Engineer: An isoleucine on one of the target's loops stands out in this site, a greasy side chain among charged neighbours. The target is a colicin D immunity protein domain-containing protein from Komagataeibacter xylinus, and the binder is an antibody Fv.

The target sequence is MTDFPRGRNIPKQMIALCHDRLNAKVSPGTFADHYISLWKSARDNGDFSLNHQDRTILRAFDEIFTASDSYEPIKKDRDEYTIGETELDAVINRALTVIKKSGSGWQ

The starting Fv is VH: EVQLEQSGAELMKPGASVKISCKATGYTITDFTIEWIKQRPGHSLEWIGEIYGESGKAYYNEKVKGKVTFTADASSNTAYMQLSSLTSEDSAVYYCARSSKKDKYWGQGTTLTVSS VL: DIELTQSPATLSVTPGDSVSLSCRASQSVFDVLHWYQQKSHESPRLLIKYANELISGIPSRFSGSGSGTDFTLSINSVETEDFGVYFCQQTFLEPRTFGGGTKLDIK

Co-folded model of the target and the binder:
């Protein structure tokens, strides 16, 4: 059994979207909007109902959500609670590395 | 107070190129994202794409691939959209807009007319 | 591309009437749907972001609802300054797309 419900693979869509962002196939702003929406859907549908060995994977998805939610495209408008494109991409890359190491088939 | 002031109306012949400017005041143009939107008479708004001033990266609607180029010039505090190989389909009002999480601010628009 | 279908194309009302404008997406955009007003010879103005978040400075008679594929902009007690064209926009996927607009006319 995979870590997620069959037929509703929102977490795989989230990972694919992350790869698209890192390959510059989607803009940071569109990525943030899309990822936040997928994350909320996965939470609301129970798609993150994982056993304890998947907590590291769940935390990695949460970190990307937090970064996406904190992303502010206008540099002058950033404060101590917001981030730019460079930090967003760094979080995404770090989280994908964790997911790859911890969950087979989630590349 | 931030304002986006666009260049004036353009009358162009088919096959030419045009560069529409969008000058910012109140913010450094390279510190924010500029979107470009097209509106033909009798048609809806069309997203052309955007340039991220901080990274210099631009993202385009696939429909405009090879037609449009975005640039931003810090010394003049101005973003530019260049359209090449103009046709009558390019006749429209073109807007630049500043995107943020909080709000969206638009330039006044630049009317481009392409006629033979 | 995600197609947004707005209806009706034109809505004729008397000041004081309450109205609802519809926007339907060809696939789910979750809540990543925004509403704009454009008056004759003016630039568009953002009214509502993320389906239901009213932009600062927009009158409270404007409200938004919906998620997924079906969205509604409501105006309670239309005022004369409200006449113009209303567009919905999704920023969930690139290319970002707009609906065809609903013209709000005086009866």
């Amino acid at each position: 059994m995979t870590d997620f419900p069959r037929g509703r693979n929102i977490p795989k869509q989230m990972i694919a979207l992350c790869h698209d962002r890192l390959n510059a196939k989607v803009s940071p702003g569109t990525f943030a909007d899309h990822y936040i929406s997928l994350w909320k859907s996965a939470r609301d549908n129970g798609d993150f109902s994982l056993n304890h060995q998947d907590r590291t994977i769940l935390r990695a998805f949460d970190e990307i959500f937090t970064a996406s939610d904190s992303y502010e495209p206008i540099k002058k408008d950033r404060d101590e609670y917001t981030i730019g494109e460079t930090e967003l991409d760094a979080v995404i890359n770090r989280a994908l590395t964790v997911i790859k190491k911890s969950g087979s088939g989630w590349q | 107070e931030v304002q986006l002031e666009q260049s004036g109306a353009e009358l162009m012949k088919p096959g030419a190129s045009v560069k529409i400017s969008c000058k910012a005041t109140g913010y450094t143009i390279t510190d924010f994202t500029i979107e470009w939107i097209k509106q033909r008479p009798g048609h809806s708004l069309e997203w052309i794409g955007e340039i991220y001033g901080e990274s210099g990266k631009a993202y385009y609607n696939e429909k405009v691939k090879g037609k449009v180029t975005f640039t931003a010039d810090a010394s003049s505090n101005t973003a530019y959209m260049q359209l090449s190989s103009l046709t009558s389909e390019d006749s429209a009002v073109y807007y630049c807009a500043r995107s943020s999480k909080k709000d969206k601010y638009w330039g006044q628009g630049t009317t481009l007319t392409v006629s033979s | 591309d995600i197609e947004l279908t707005q209806s009706p194309a034109t809505l004729s009302v008397t000041p004081g009437d309450s109205v609802s404008l519809s926007c339907r997406a060809s696939q789910s955009v979750f809540d990543v749907l925004h509403w704009y007003q454009q008056k004759s010879h003016e630039s568009p103005r953002l009214l509502i972001k993320y389906a239901n978040e009213l932009i600062s400075g927009i009158p409270s008679r404007f409200s938004g609802s919906g998620s997924g594929t079906d969205f509604t902009l409501s105006i309670n007690s239309v005022e004369t300054e409200d006449f113009g064209v209303y567009f919905c926009q999704q920023t969930f996927l690139e290319p970002r797309t707009f609906g065809g607009g609903t013209k709000l006319d005086i009866k």

How do they meet?

Analyst: The complexes are models, and every binding outcome is a prediction drawn from them. Numbering runs sequentially along each chain. The isoleucine is target Ile74, and the heavy chain covers its loop. The light chain lies along the target helix bearing Thr30, Asp33 and His34, and both chains reach target Ser27. Each round is compared with the template, the best design so far.

Engineer: The opening round is light-chain Glu94Gln, in CDR-L3. The glutamate hydrogen-bonds to target Ser27 and Thr30. What does an amide do there?

Analyst: Computed binding holds level, so the template stays. Glutamine keeps those bonds, adds one to the target Lys25 backbone and rests on Val26, while heavy-chain Gly26 loses its bond to target Lys76. Shape and hydrogen bonding seem to matter more here than charge.

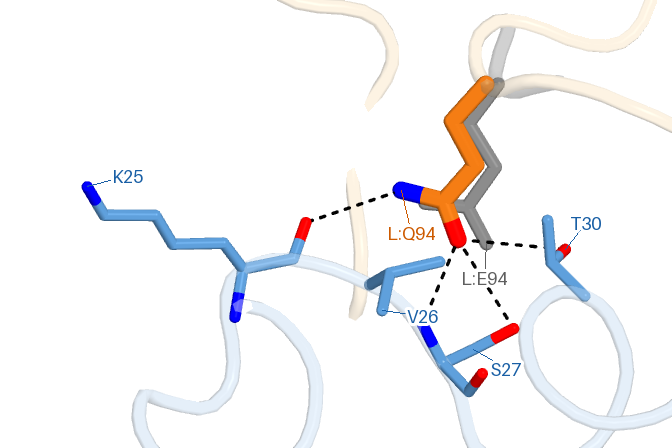
Light-chain Glu94Gln beside target Lys25, Val26, Ser27 and Thr30, with the old side chain gray, the new one orange and the target blue. The close-ups each come from a single predicted structure, whose polar contacts are dashed; the text counts only contacts that most of the models share.

Engineer: What about heavy-chain Glu54Pro? That CDR-H2 glutamate forms a salt bridge with target Arg78.

Analyst: It ranks far worse, and the prediction settles on no reliable complex. Proline cannot pair with arginine, and its ring may also strain the loop.

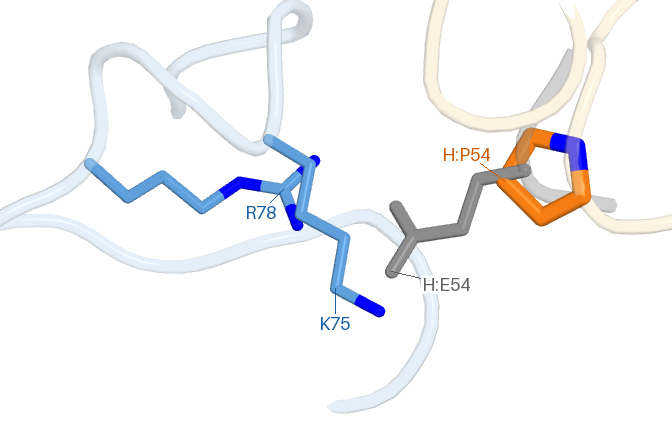
Heavy-chain Glu54Pro, laid onto the template's pose, with target Lys75 and Arg78.

Engineer: Light-chain Phe30, in CDR-L1, lies against target Ser37, Leu38 and Ser41. How does Phe30Tyr fare?

Analyst: Predicted affinity is about the same, and the template keeps phenylalanine. Tyrosine covers the same patch of helix, so the ring probably does the work while the hydroxyl adds little.

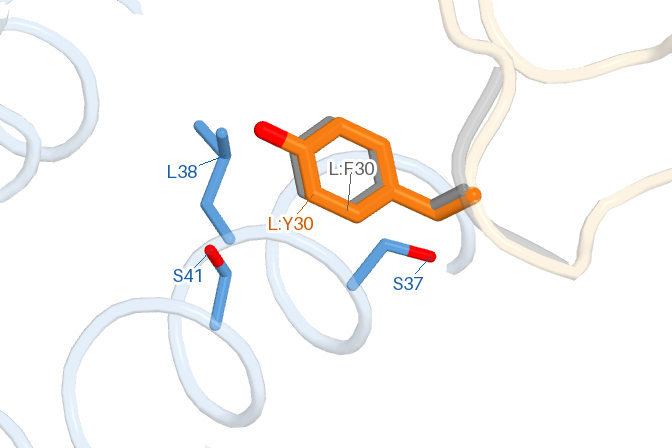
Light-chain Phe30Tyr with target Ser37, Leu38 and Ser41.

Engineer: Next is heavy-chain Tyr52Asn + heavy-chain Ser100Thr + light-chain Phe30Leu. Tyr52 sits on target Ser27 and Pro28 and bonds to the Gly29 backbone, Ser100 touches target Ile74, and Phe30 covers that helical patch.

Analyst: The combination comes out behind in the prediction. Asn52 trades the tyrosine's contacts for a bond to target Glu85, Thr100 still meets Ile74, and Leu30 no longer reaches Ser41. Losing aromatic surface is a plausible cause, though no single mutation can be blamed.

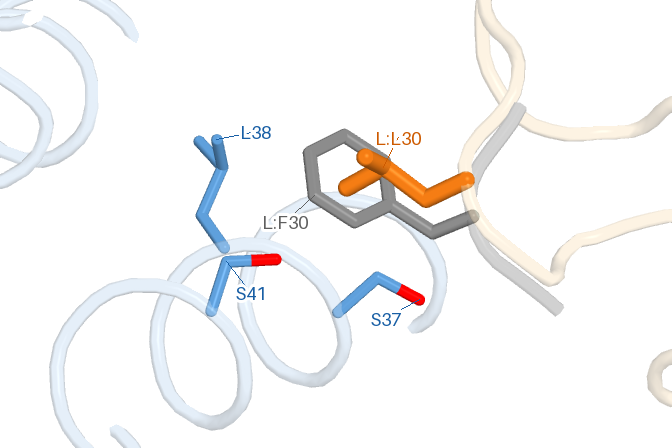
Light-chain Phe30Leu with target Ser37, Leu38 and Ser41.

Engineer: Back at light-chain Glu94, with its bonds to target Ser27 and Thr30, what does Glu94Tyr give?

Analyst: Computed binding goes down sharply, with no trustworthy placement of the Fv. Since glutamine is tolerated, the likely problem is a bulky ring where a slim polar side chain fits.

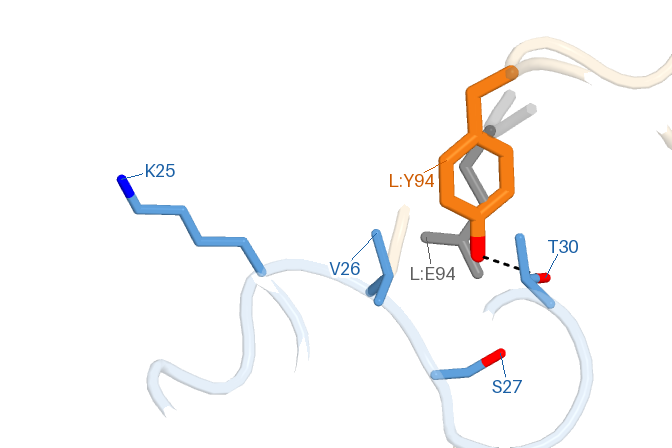
Light-chain Glu94Tyr with target Lys25, Val26, Ser27 and Thr30.

Engineer: Heavy-chain Ser55 hydrogen-bonds to target Glu85. And Ser55Pro?

Analyst: Predicted affinity is much lower, and the binding geometry becomes uncertain. Proline has neither a hydroxyl nor a backbone NH to donate, and it may distort the CDR-H2 turn.

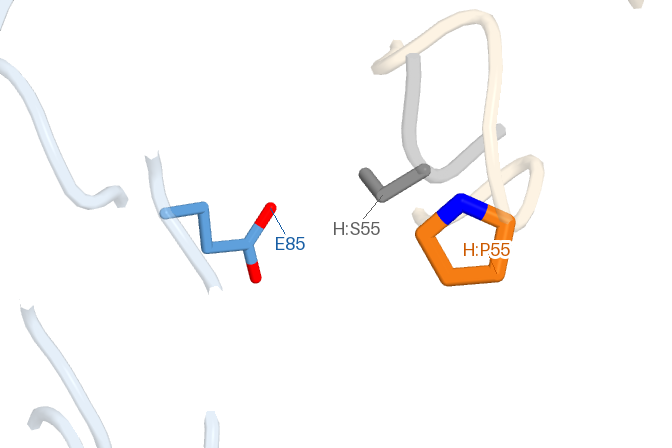
Heavy-chain Ser55Pro with target Glu85.

Engineer: Heavy-chain Tyr59 lies across target Val26, Ser27 and Pro28 and hydrogen-bonds to Arg21. How does Tyr59Trp compare?

Analyst: It falls far behind in the prediction, without a dependable complex to inspect. Tryptophan lacks the hydroxyl that presumably engages Arg21, and its wider ring may not fit.

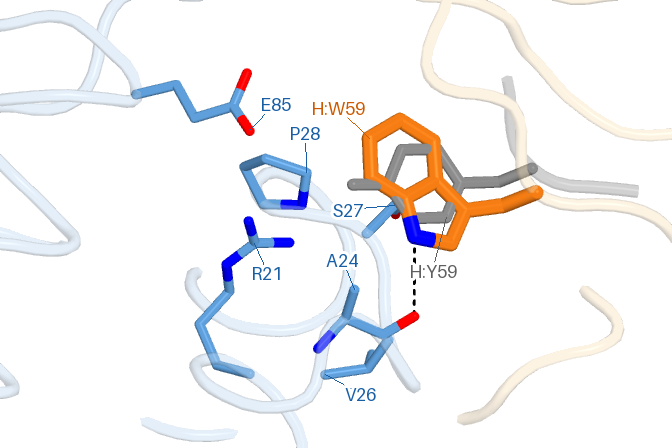
Heavy-chain Tyr59Trp with target Arg21, Ala24, Val26, Ser27, Pro28 and Glu85.

Engineer: In CDR-H3, heavy-chain Lys101 bonds to the target Asp69 backbone and leans on Glu72. What does Lys101Arg change?

Analyst: The ranking hardly moves, so lysine stays. Arginine makes the same contacts, suggesting that either long, positive donor suits this acidic stretch.

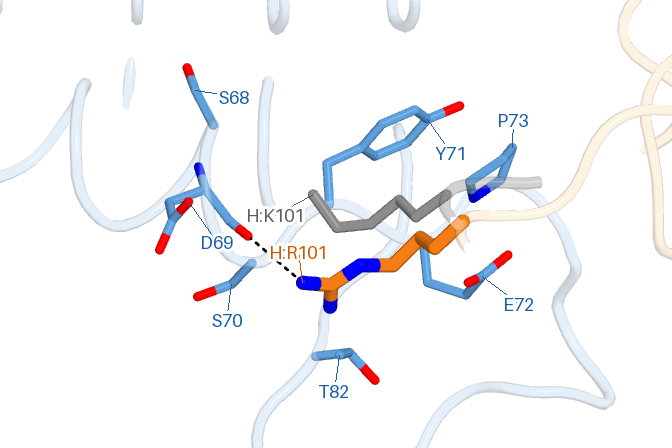
Heavy-chain Lys101Arg with target Ser68 through Pro73.

Engineer: Light-chain Asp31 only grazes target Ser37 and Lys40. What happens with Asp31Ser?

Analyst: Computed binding goes up, and this becomes the template. Serine makes no lasting contact with the target, and heavy-chain Gly26 loses its bond to target Lys76, so the contacts do not explain the gain.

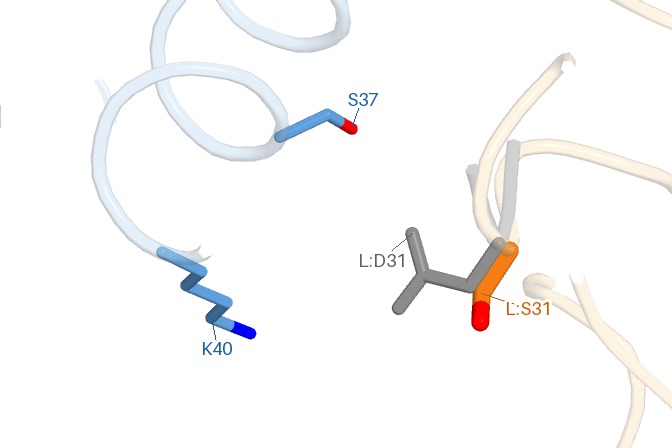
Light-chain Asp31Ser with target Ser37 and Lys40.

Engineer: Now take heavy-chain Tyr27Trp + heavy-chain Phe32Trp + light-chain Phe30Ser. These positions rest on target Lys76, Ile74 and the Ser37 patch, respectively.

Analyst: The set ranks worse. Trp27 has no persistent contact, Trp32 stays on Ile74, and Ser30 swaps broad packing for a hydrogen bond to Ser37. Lost packing at either position 27 or 30 could account for it.

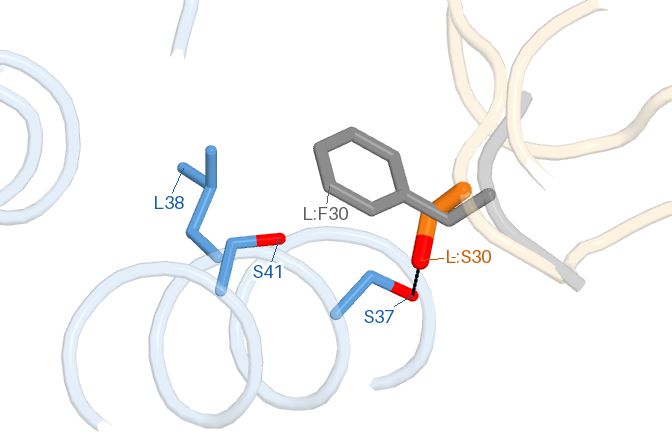
Light-chain Phe30Ser with target Ser37, Leu38 and Ser41.

Engineer: What of heavy-chain Glu50Asp + light-chain Thr91Lys + light-chain Arg96Tyr? The original residues hydrogen-bond to target Ser27, Asp33 and Thr30, in that order.

Analyst: Predicted affinity drops steeply, and no convincing complex emerges. Shortening one side chain and adding bulk at the others may disrupt this central polar network, but their effects cannot be separated.

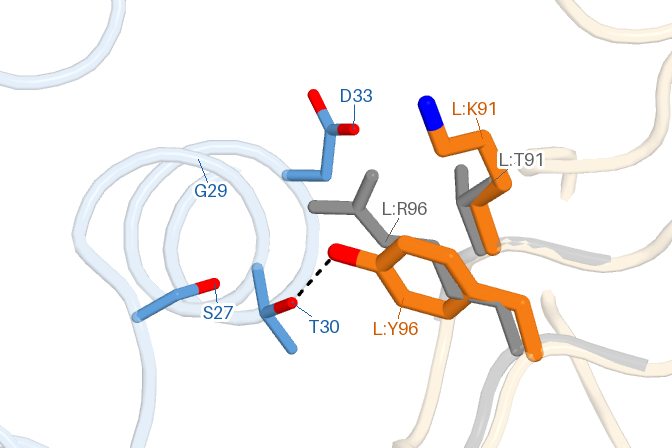
Light-chain Arg96Tyr and Thr91Lys with target Ser27, Gly29, Thr30 and Asp33.

Engineer: And light-chain Glu94Gly, at the position bonded to target Ser27 and Thr30?

Analyst: That ranks much worse. Glycine has no stable hold on the target, and the Fv shifts: heavy-chain Phe32 leaves target Ile74, and heavy-chain Lys57 loses its salt bridge to target Glu85. Taken with glutamine and tyrosine, this suggests that a mid-sized polar side chain here anchors the whole arrangement.

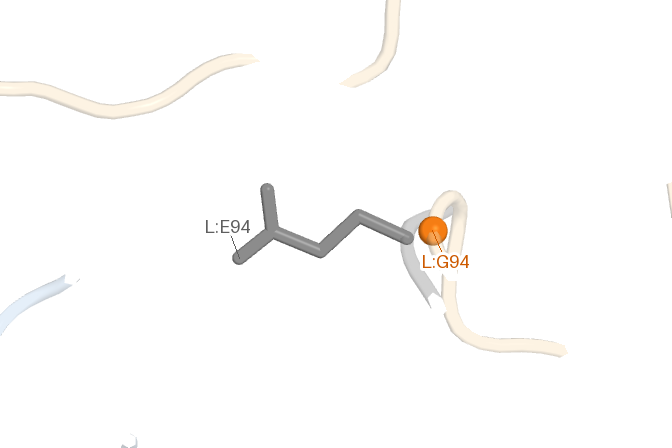
Light-chain Glu94Gly, with the template laid onto the new pose and no target residue near enough to draw.

Engineer: Consider heavy-chain Asp31Glu + light-chain Tyr50Asn + light-chain Phe92His. Asp31 pairs backbone to backbone with target Lys75 and touches Lys76. Tyr50 covers and bonds to target Asp33. Phe92 lies on target His34 and Ser37, its backbone bonded to His34.

Analyst: Together they come out far behind in the prediction. Glu31 keeps the backbone pairing, but Asn50 falls short of Asp33. His92 gains a bond to His34 while losing Ser37, and light-chain Leu93 comes off His34. Thinner coverage of the helix may be responsible, though no mutation is isolated.

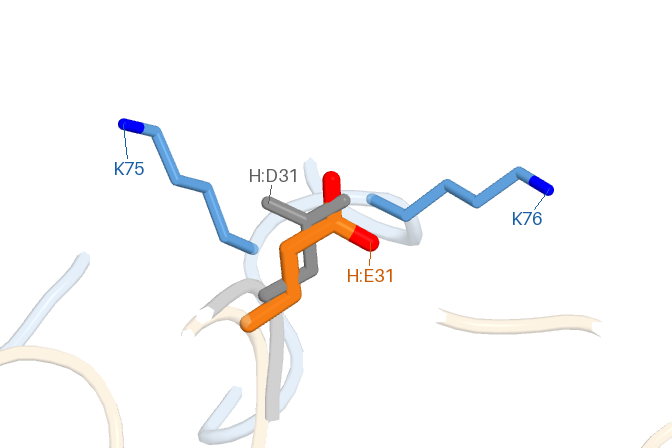
Heavy-chain Asp31Glu with target Lys75 and Lys76.

Engineer: Heavy-chain Lys57 forms a salt bridge with target Glu85 but also sits near the positive Arg21. Where does Lys57Gln land?

Analyst: Computed binding is essentially unchanged, and lysine remains. Glutamine engages neither residue, so losing the attraction and the repulsion may roughly cancel. Elsewhere, heavy-chain Gly26 and Tyr27 regain contacts with the target's Ile74 to Asp77 stretch.

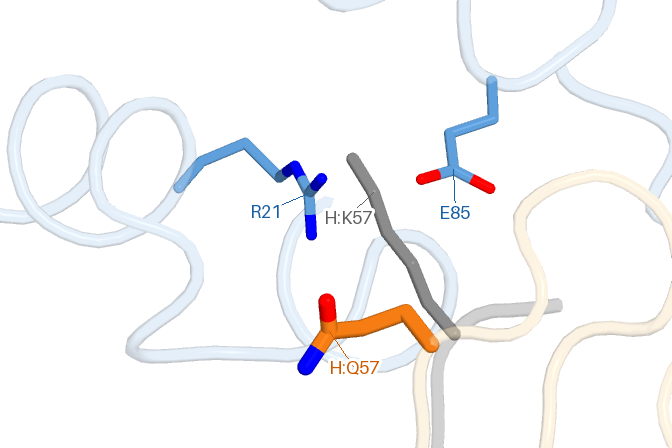
Heavy-chain Lys57Gln with target Arg21 and Glu85.

Engineer: Heavy-chain Thr33, in CDR-H1, just brushes target Pro73. What about Thr33Val?

Analyst: It ranks better and becomes the template. Valine still only brushes Pro73, while heavy-chain Lys101 gains a bond to the target Tyr71 backbone. A methyl in place of a hydroxyl may suit the nonpolar proline or settle the neighbouring loops, but the contacts give little evidence.

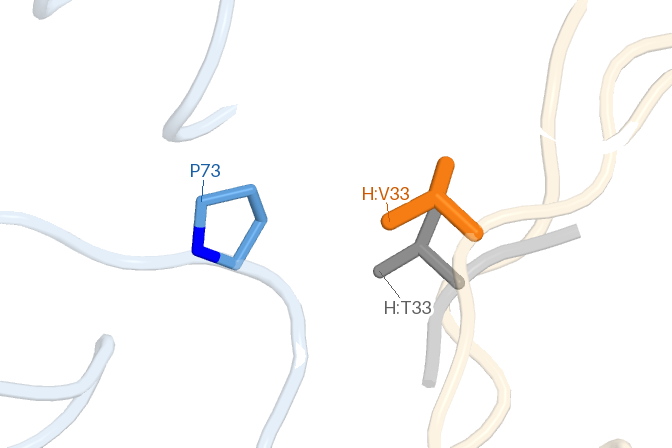
Heavy-chain Thr33Val with target Pro73.

Engineer: In this template, heavy-chain Glu54 rests on target Lys75 as well as pairing with Arg78. How does Glu54Tyr do?

Analyst: Predicted affinity is far lower. Tyrosine finds no steady partner, and heavy-chain Lys57 and Lys101 lose their links to target Glu85 and Tyr71. Proline and tyrosine both remove the negative charge, which suggests that this basic patch favors an acid.

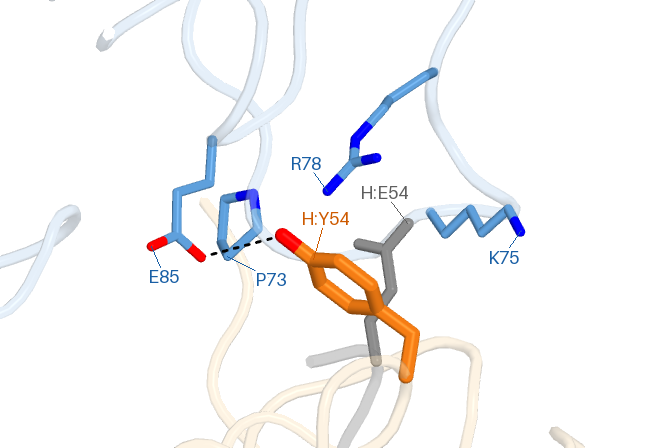
Heavy-chain Glu54Tyr with target Pro73, Lys75, Arg78 and Glu85.

Engineer: Then comes heavy-chain Phe32Leu + light-chain Tyr50Thr + light-chain Leu93Glu. The old side chains sit on target Ile74, Asp33 and His34, respectively, with Tyr50 also hydrogen-bonding.

Analyst: Computed binding goes down. Leu32 keeps Ile74, but Thr50 loses Asp33, and Glu93 only skims target Thr30 and His34. The lost helix contacts are the likelier cause, and light-chain Tyr50 is again replaced in a losing set.

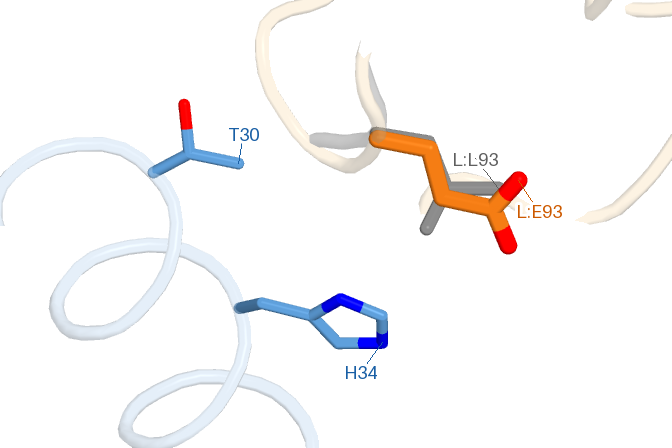
Light-chain Leu93Glu with target Thr30 and His34.

Engineer: How about heavy-chain Phe32Leu + heavy-chain Ser99Tyr + light-chain Arg96His? Phe32 rests on target Ile74, Ser99 lies at its fringe, and Arg96 bonds to target Thr30.

Analyst: This comes out ahead in the prediction and becomes the template. Leu32 holds Ile74, Tyr99 lightly touches target Asp33 and Ile74, and His96 preserves the Thr30 bond. Heavy-chain Gly26, Tyr27 and Tyr52 gain contacts with target Lys76, Ile74 and Ser27, respectively. The Fv may seat more snugly, but the credit belongs to the set.

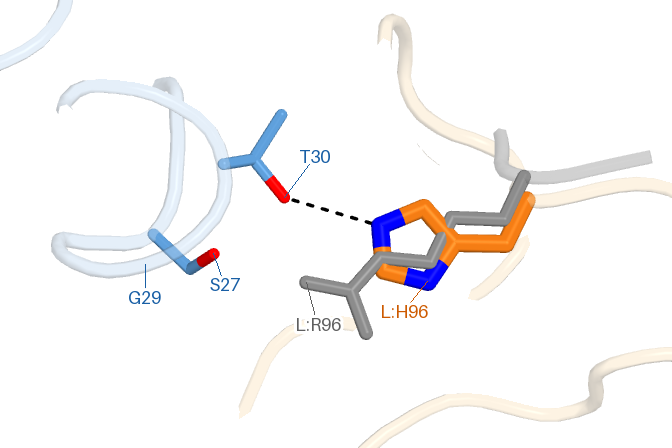
Light-chain Arg96His with target Ser27, Gly29 and Thr30.

Engineer: Which design is best overall?

Analyst: That one. It carries heavy-chain Phe32Leu + Thr33Val + Ser99Tyr and light-chain Asp31Ser + Arg96His. It ranks far better than the start, with a confidently predicted interface.

Its sequence is VH: EVQLEQSGAELMKPGASVKISCKATGYTITDLVIEWIKQRPGHSLEWIGEIYGESGKAYYNEKVKGKVTFTADASSNTAYMQLSSLTSEDSAVYYCARYSKKDKYWGQGTTLTVSS VL: DIELTQSPATLSVTPGDSVSLSCRASQSVFSVLHWYQQKSHESPRLLIKYANELISGIPSRFSGSGSGTDFTLSINSVETEDFGVYFCQQTFLEPHTFGGGTKLDIK

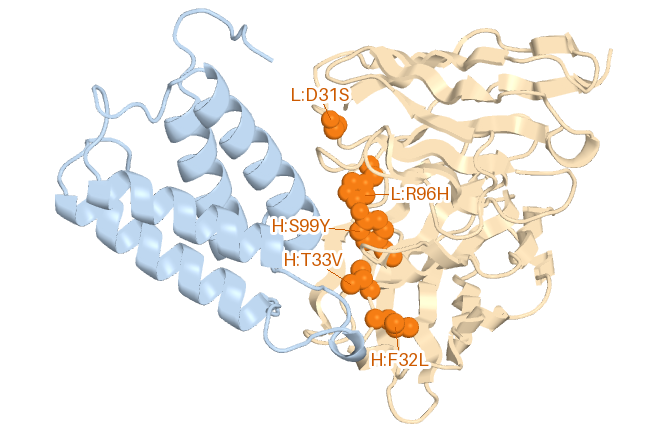
The final complex, with the target pale blue, the binder pale orange and side chains that differ from the start as orange spheres.

Engineer: So what does this target want from a binder?

Analyst: The predictions favor a polar network around target Ser27 and Thr30: glutamate or glutamine at light-chain 94, supported by heavy-chain Glu50 and a hydrogen-bonding side chain such as histidine at light-chain 96. They also favor heavy-chain Glu54 facing target Arg78, heavy-chain Tyr59 over target Val26 to Pro28, and lysine or arginine at heavy-chain 101.

The helix appears to prefer aromatic cover from light-chain Phe30 or Tyr30, Tyr50 and Phe92, as does target Pro28 from heavy-chain Tyr52, though the losses at those positions all come from combined mutations. Target Ile74 takes nonpolar packing, for which leucine serves at heavy-chain 32. The single mutations that raise computed binding are modest changes at lightly touching positions, light-chain Ser31 and heavy-chain Val33.

The predictions argue against proline at heavy-chain 54 or 55, tyrosine at heavy-chain 54, tryptophan at heavy-chain 59, and either a bulky ring or glycine at light-chain 94.